# Design review: a helical minibinder for an archaeal putative nickel-responsive regulator

The binder covers a β-sheet face of a putative nickel-responsive regulator from Archaea. Isoleucine, valine and leucine side chains form a hydrophobic patch there, bordered by serines, threonines and accessible backbone groups.

Target sequence: MDNVTRIGVSIEPDLLSLFDEMIEKKGYGTRSEAIRDLIRDALTDRVVQDEDANVCGTITLIYNHHKGDVKEKLTDIQHQNHNLISSSIHIHLDLERCLEVLIVSGKVRDIKRLADTLGSVRGVQNGIPVMLSGEITEHRHFEDVHDHEGIHTHHDD

The starting design has 85 residues and three helices, the first two facing the target.

Starting sequence: MSRRARRFFRRILKKIKKFIRRMFRRYKKNPEKAEEFVIAALRAVLKHIRRRLRKYDSKEVQELAKKLLKKALQFIKELLEEARR

Every structure here is computed, and every binding outcome is inferred from those structures without measurement. Each variant is made from, and compared with, the template, the best design so far. Residues belong to the binder unless marked as the target's.

## 1. K28S/N30Q/R54N/K66W

With K28S/N30Q/R54N/K66W, predicted binding is much weaker. Replacing Arg54 removes a salt bridge to target Glu33. The binder docks differently, with Trp66, on the previously uninvolved third helix, against target Ser86, Ser87 and Ile103. An exposed tryptophan may favor a competing orientation. The starting design remains the template.

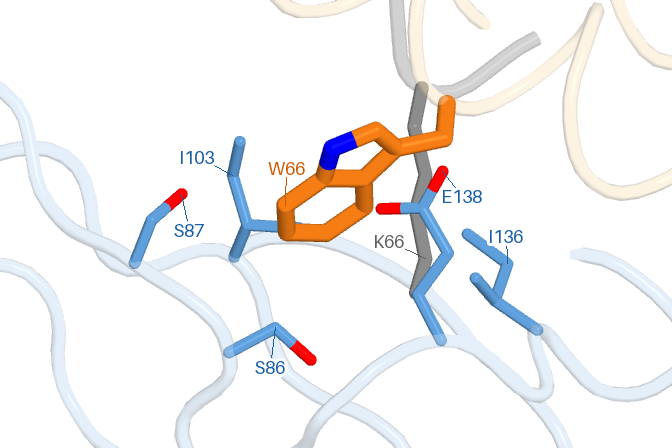
K66W near target Ser86, Ser87 and Ile103, with the old binder overlaid on the new pose (old side chain gray, new orange, target residues blue). Each close-up shows one of several predicted models, with close polar atoms joined by dashes; the text follows the consensus of the predictions, so the two can differ.

## 2. R51Q/R52N/R54H

R51Q/R52N/R54H gives stronger predicted binding and becomes the template. Salt bridges to target Glu33, Asp37 and Asp94 disappear, while Gln51 rests against target Gly27 and Tyr28. Arg52 sits near the like charge of target Arg97, whereas Asn52 makes a backbone hydrogen bond to it. Relief of that repulsion may help, although no mutation is isolated.

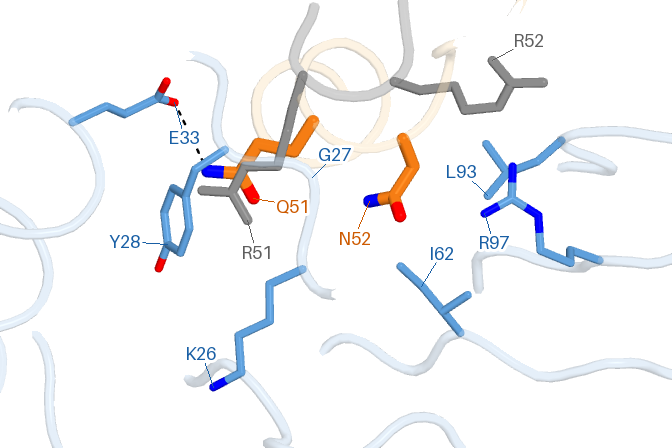
R52N and R51Q with target Tyr28, Glu33 and Arg97.

## 3. F8Y/R11Y/E36H/A41G

F8Y/R11Y/E36H/A41G makes predicted binding stronger, and all four mutations carry forward. Both tyrosines hydrogen-bond to the backbone of target His92, a bond the Phe8 side chain cannot offer. His36 meets target Cys56 and hydrogen-bonds to target Ser133, while Gly41 loosens contact with target Ile103. The added polar anchors plausibly contribute, but the credit belongs to the set.

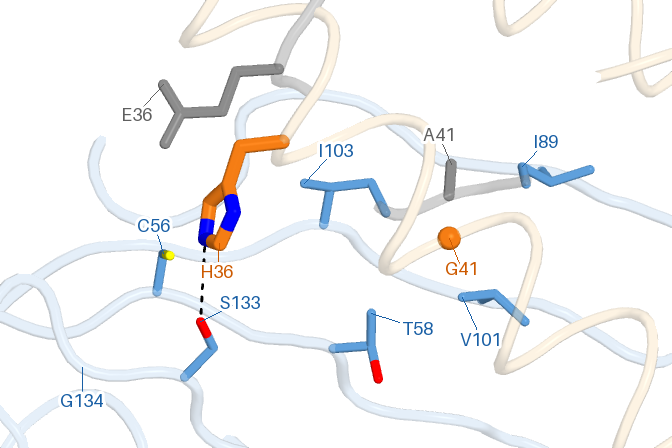
E36H and A41G with target Cys56, Ile103 and Ser133.

## 4. I16V/R26K/H48A/K70R

For I16V/R26K/H48A/K70R, predicted binding is stronger, making this the template. Ala48 keeps the histidine's contact with target Leu99 but releases target Thr60, and Lys26 hydrogen-bonds to the backbone of target Ser86. Tyr8, Phe37 and Asn52 gain target Leu93, Ser105 and Ile62 respectively, so less bulk at position 48 may let the helices settle. Val16 and Arg70 make no lasting contact.

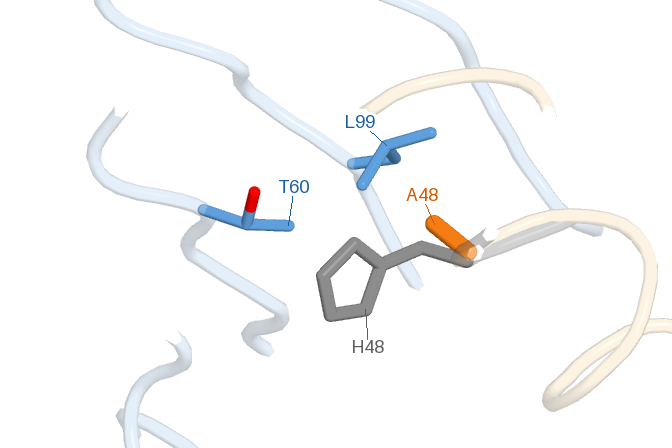
H48A with target Thr60 and Leu99, the old binder overlaid on the new pose.

## 5. N30D/E35A/R43K/K66Q

N30D/E35A/R43K/K66Q leaves predicted binding about level, so the template stands. Asp30 gains a salt bridge to target Arg140, while Lys43 retains little of the arginine's contact with target Met131. These peripheral changes may cancel, or each may matter little.

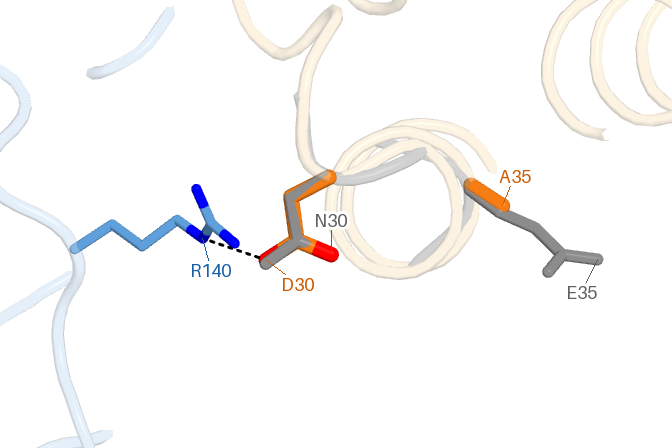
N30D and E35A with target Arg140, the old binder overlaid on the new pose.

## 6. A40M/R50I/N52L/L53Q

Predicted binding for A40M/R50I/N52L/L53Q is weaker, and the variant is dropped. Leu52 loses the asparagine's contacts with target Ile62 and Arg97. In a different docking arrangement, Gln53 hydrogen-bonds to the backbone of target Gly134 and Glu135. None of the new hydrophobic side chains finds a consistent partner on the target.

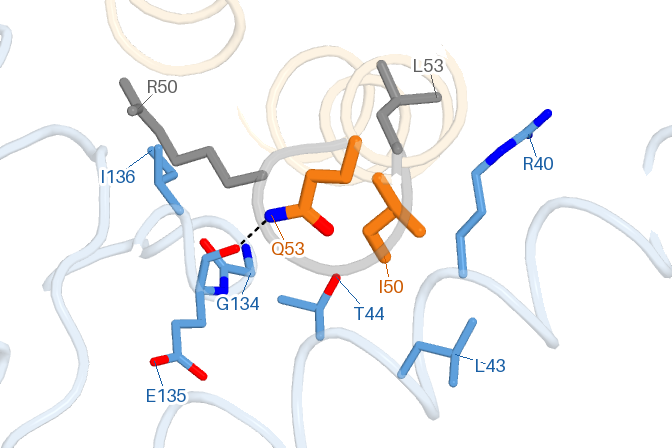
R50I and L53Q with target Leu43, Gly134 and Glu135, the old binder overlaid on the new pose.

## 7. K33R/K47Q/R50E

After K33R/K47Q/R50E, predicted binding is essentially unchanged, and the template stays. Gln47 sits more fully against target Met131 than the lysine does, but Tyr8 leaves target Leu93. Arg33 only grazes the target and Glu50 stays clear, which may explain why the charge reversal is tolerated.

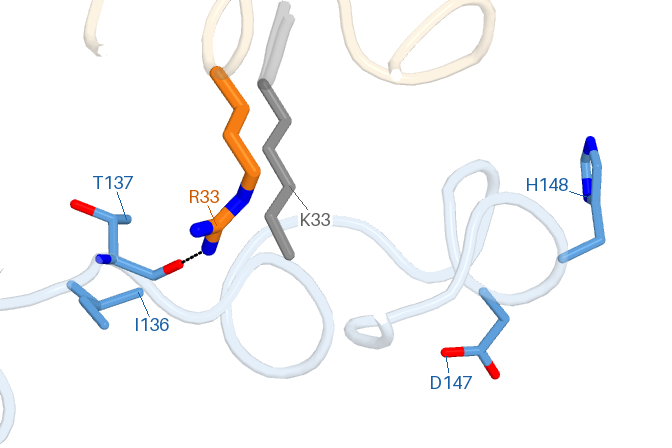
K33R with target Ile136 and Asp147.

## 8. Y27L/E32N/A44I/L73W

Y27L/E32N/A44I/L73W yields much weaker predicted binding and is set aside. Leu27 lacks the hydroxyl for the tyrosine's hydrogen bond to target Ser86. Ile44 keeps target Val101 but trades target Thr58 for Thr60, while His36, Phe37 and Asn52 all lose contacts. A branched side chain replacing alanine may push the second helix out of place.

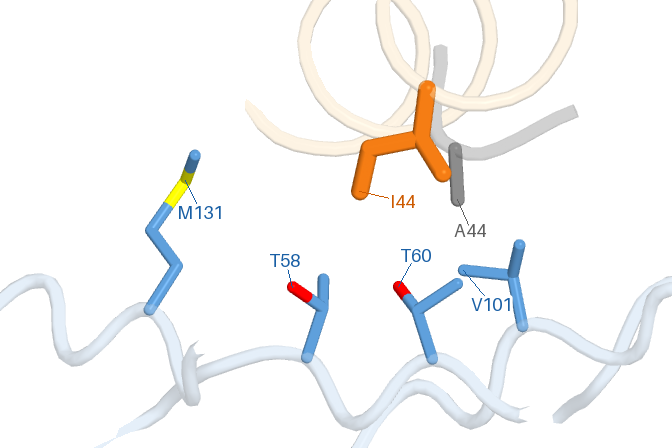
A44I with target Thr58, Thr60 and Val101.

## 9. Y8V/K15Y/M23Q

With Y8V/K15Y/M23Q, binding is predicted to be far weaker, and the template holds. Val8 reaches neither target His92 nor Leu93, and Tyr15 only brushes target Ile91, where the lysine rests. Gln23 hydrogen-bonds to target Ser87, but Tyr11 and Tyr27 lose their hydrogen bonds, suggesting looser anchoring at both ends of the first helix.

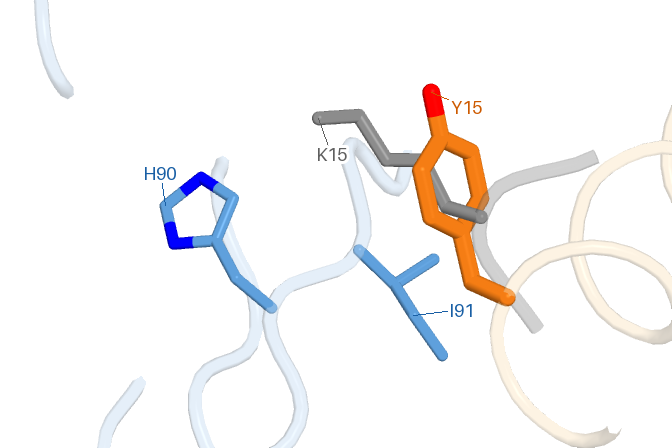
K15Y with target His90 and Ile91.

## 10. M23N/K26T/K29W/E35N

M23N/K26T/K29W/E35N has much weaker predicted binding and is not kept. The shorter Asn23 and Thr26 let go of target Ser87 and Ser86. The binder reorients, bringing Trp29 to target Leu93 and Asn35 to target Ile62. As in variant 1, a new tryptophan accompanies a changed docking, though the lost anchors could equally be responsible.

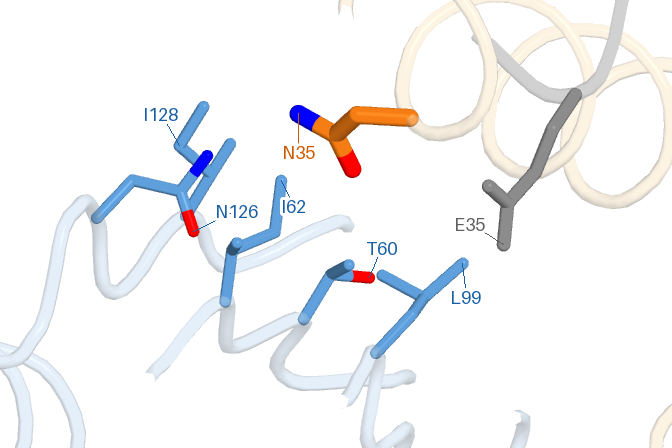
E35N with target Thr60, Ile62 and Leu99, the old binder overlaid on the new pose.

## 11. E32Q/R50H/N52L/L69M

For E32Q/R50H/N52L/L69M, predicted binding is far weaker, so the template remains. The complex cannot be modelled reliably, leaving no new contacts to interpret. Of the replaced residues, only Asn52 consistently touches the target, at its Ile62 and Arg97. N52L also appears in variant 6, which makes it a suspect without proving the case.

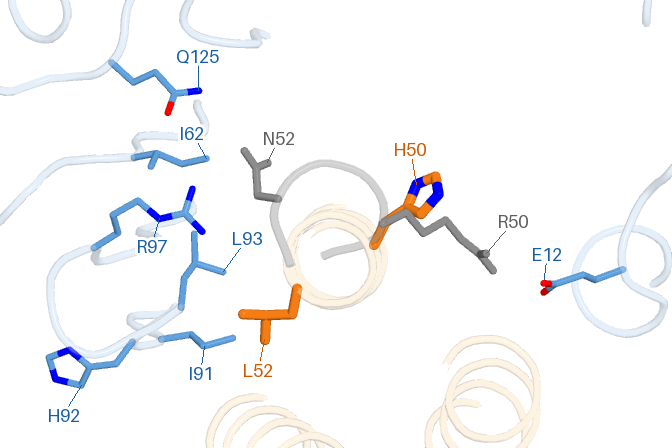
R50H and N52L placed on the template's pose, with target Ile62, Leu93 and Arg97.

## 12. F37S/I39L/G41D

F37S/I39L/G41D makes predicted binding weaker and is discarded. Ser37 gives up the phenylalanine's coverage of target Cys56, Ile103 and Ser105. Asp41 forms a salt bridge with target Arg140 but also lies against target Ile103. Lost aromatic packing and a charge on the hydrophobic patch probably outweigh the new pairing.

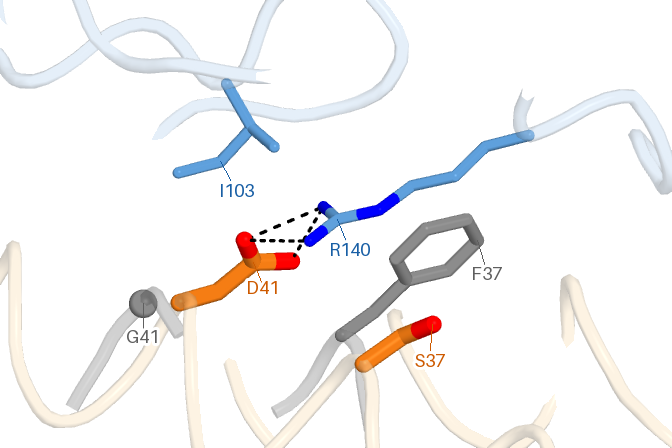
F37S and G41D with target Ile103 and Arg140, the old binder overlaid on the new pose.

## 13. E32T/H36A/V45W/Q62H

Under E32T/H36A/V45W/Q62H, predicted binding is weaker, and nothing carries forward. Trp45 keeps the valine's partners, target Ile89, Ile91 and Val101, and adds target Leu99. However, Ala36 loses target Cys56, and Tyr8, Tyr11 and Ala44 each lose packing. The large ring may gain its contact at the expense of others.

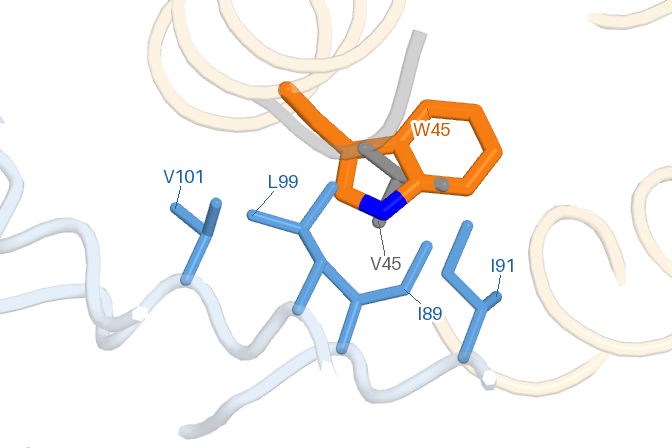
V45W with target Ile89, Ile91, Leu99 and Val101.

## 14. E35A/F37M/H54Y/K66E

E35A/F37M/H54Y/K66E roughly matches the template in predicted binding and does not replace it. Met37 still covers target Cys56 and Ile103, though not Ser105, and Tyr54 leans on target Arg97. Compared with serine in variant 12, this suggests that position 37 needs hydrophobic bulk more than a ring.

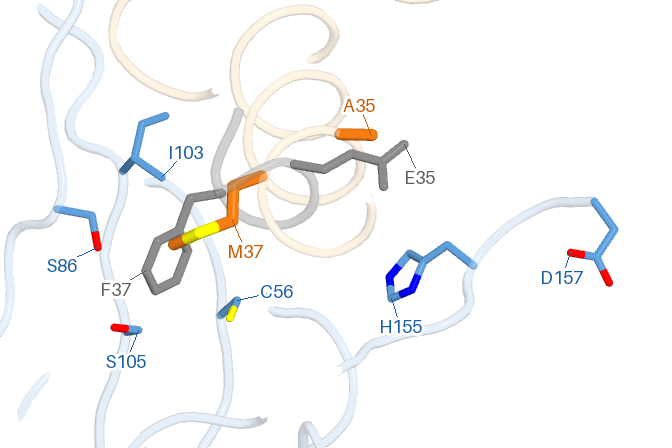
F37M and E35A with target Cys56, Ile103 and Ser105.

## 15. I12V/F19M/H36K

With I12V/F19M/H36K, predicted binding holds about steady, and the template is retained. Val12 keeps target Ile91, and Met19 keeps target Ile89 and Ile103, while Lys36 only skims target Cys56. Lys15 and Val16 now reach target Ile89, so the patch appears to accommodate conservative hydrophobic exchanges.

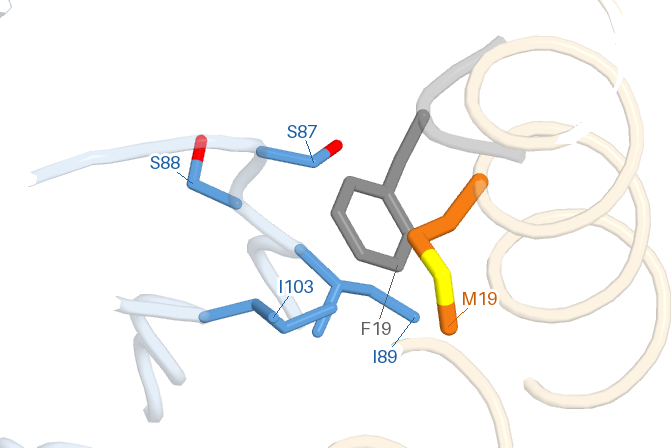
F19M with target Ser87, Ile89 and Ile103.

## 16. R22H/K26F/L53F

R22H/K26F/L53F shows weaker predicted binding and is not adopted. His22 loses the arginine's hydrogen bonds to target Ser87 and Ser88, and Phe26 cannot reproduce the lysine's bond to target Ser86. Phe53 meets target Leu93 more fully, which apparently does not compensate for losing two long hydrogen-bond donors.

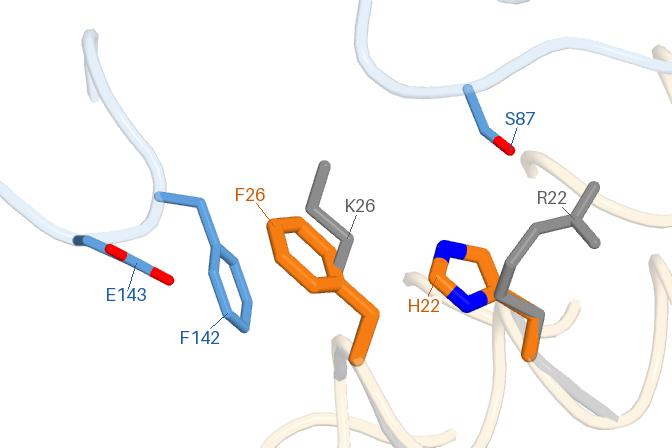
R22H and K26F with target Ser87, Phe142 and Glu143, the old binder overlaid on the new pose.

## 17. Y8V/A40D/A44R

Predicted binding for Y8V/A40D/A44R is much weaker, leaving the template in place. Val8 again loses target His92 and Leu93. The binder docks differently, with Asp40 paired to target Arg40 and Arg44 to target Asp41. Ala44's seat on target Thr58 and Val101 probably cannot house a long, charged side chain.

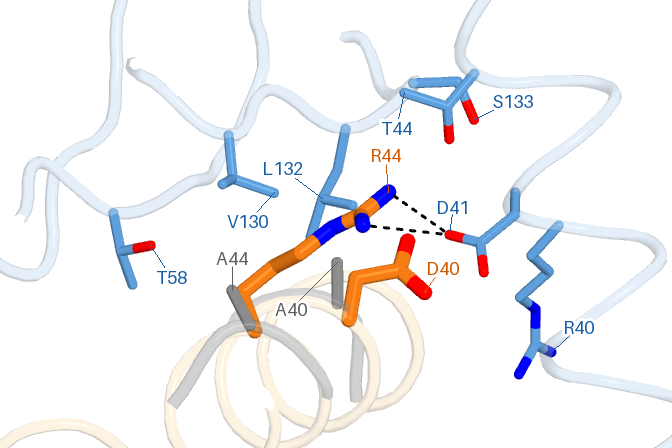
A44R and A40D with target Arg40, Asp41 and Leu132, the old binder overlaid on the new pose.

## The best design and what the target favors

Variant 4 is the best overall, with much stronger predicted binding than the start. It carries F8Y/R11Y/I16V/R26K/E36H/A41G/H48A/R51Q/R52N/R54H/K70R.

Final sequence: MSRRARRYFRYILKKVKKFIRRMFRKYKKNPEKAEHFVIAGLRAVLKAIRQNLHKYDSKEVQELAKKLLRKALQFIKELLEEARR

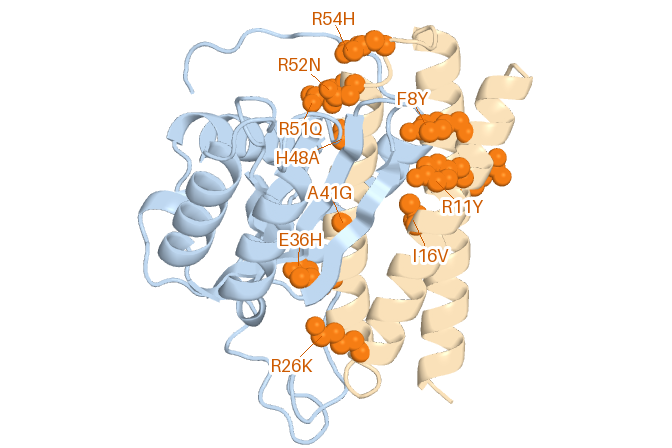
The whole final complex, with the target pale blue, the binder pale orange and side chains that differ from the start as orange spheres.

The predictions favor a hydrophobic center anchored by hydrogen bonds at both ends, although grouped mutations make each position's role an inference. Ile12, Phe19, Phe37 and Val45 cover target Ile89, Ile91, Val101 and Ile103, with valine tolerated at 12 and methionine at 19 or 37. Small side chains suit binder positions 41, 44 and 48.

At one end, the favored design has Tyr8 and Tyr11 bonding to the backbone of target His92, and neutral Asn52 beside target Arg97. At the other, Met23 and the donors Arg22, Lys26 and Tyr27 engage target Ser86 through Ser88. The predictions argue against shortening these anchors or stripping their polar groups, adding bulk or charge where the second helix meets the sheet, and placing tryptophans outside the interface. Peripheral salt bridges appear to be a poor trade for the central fit.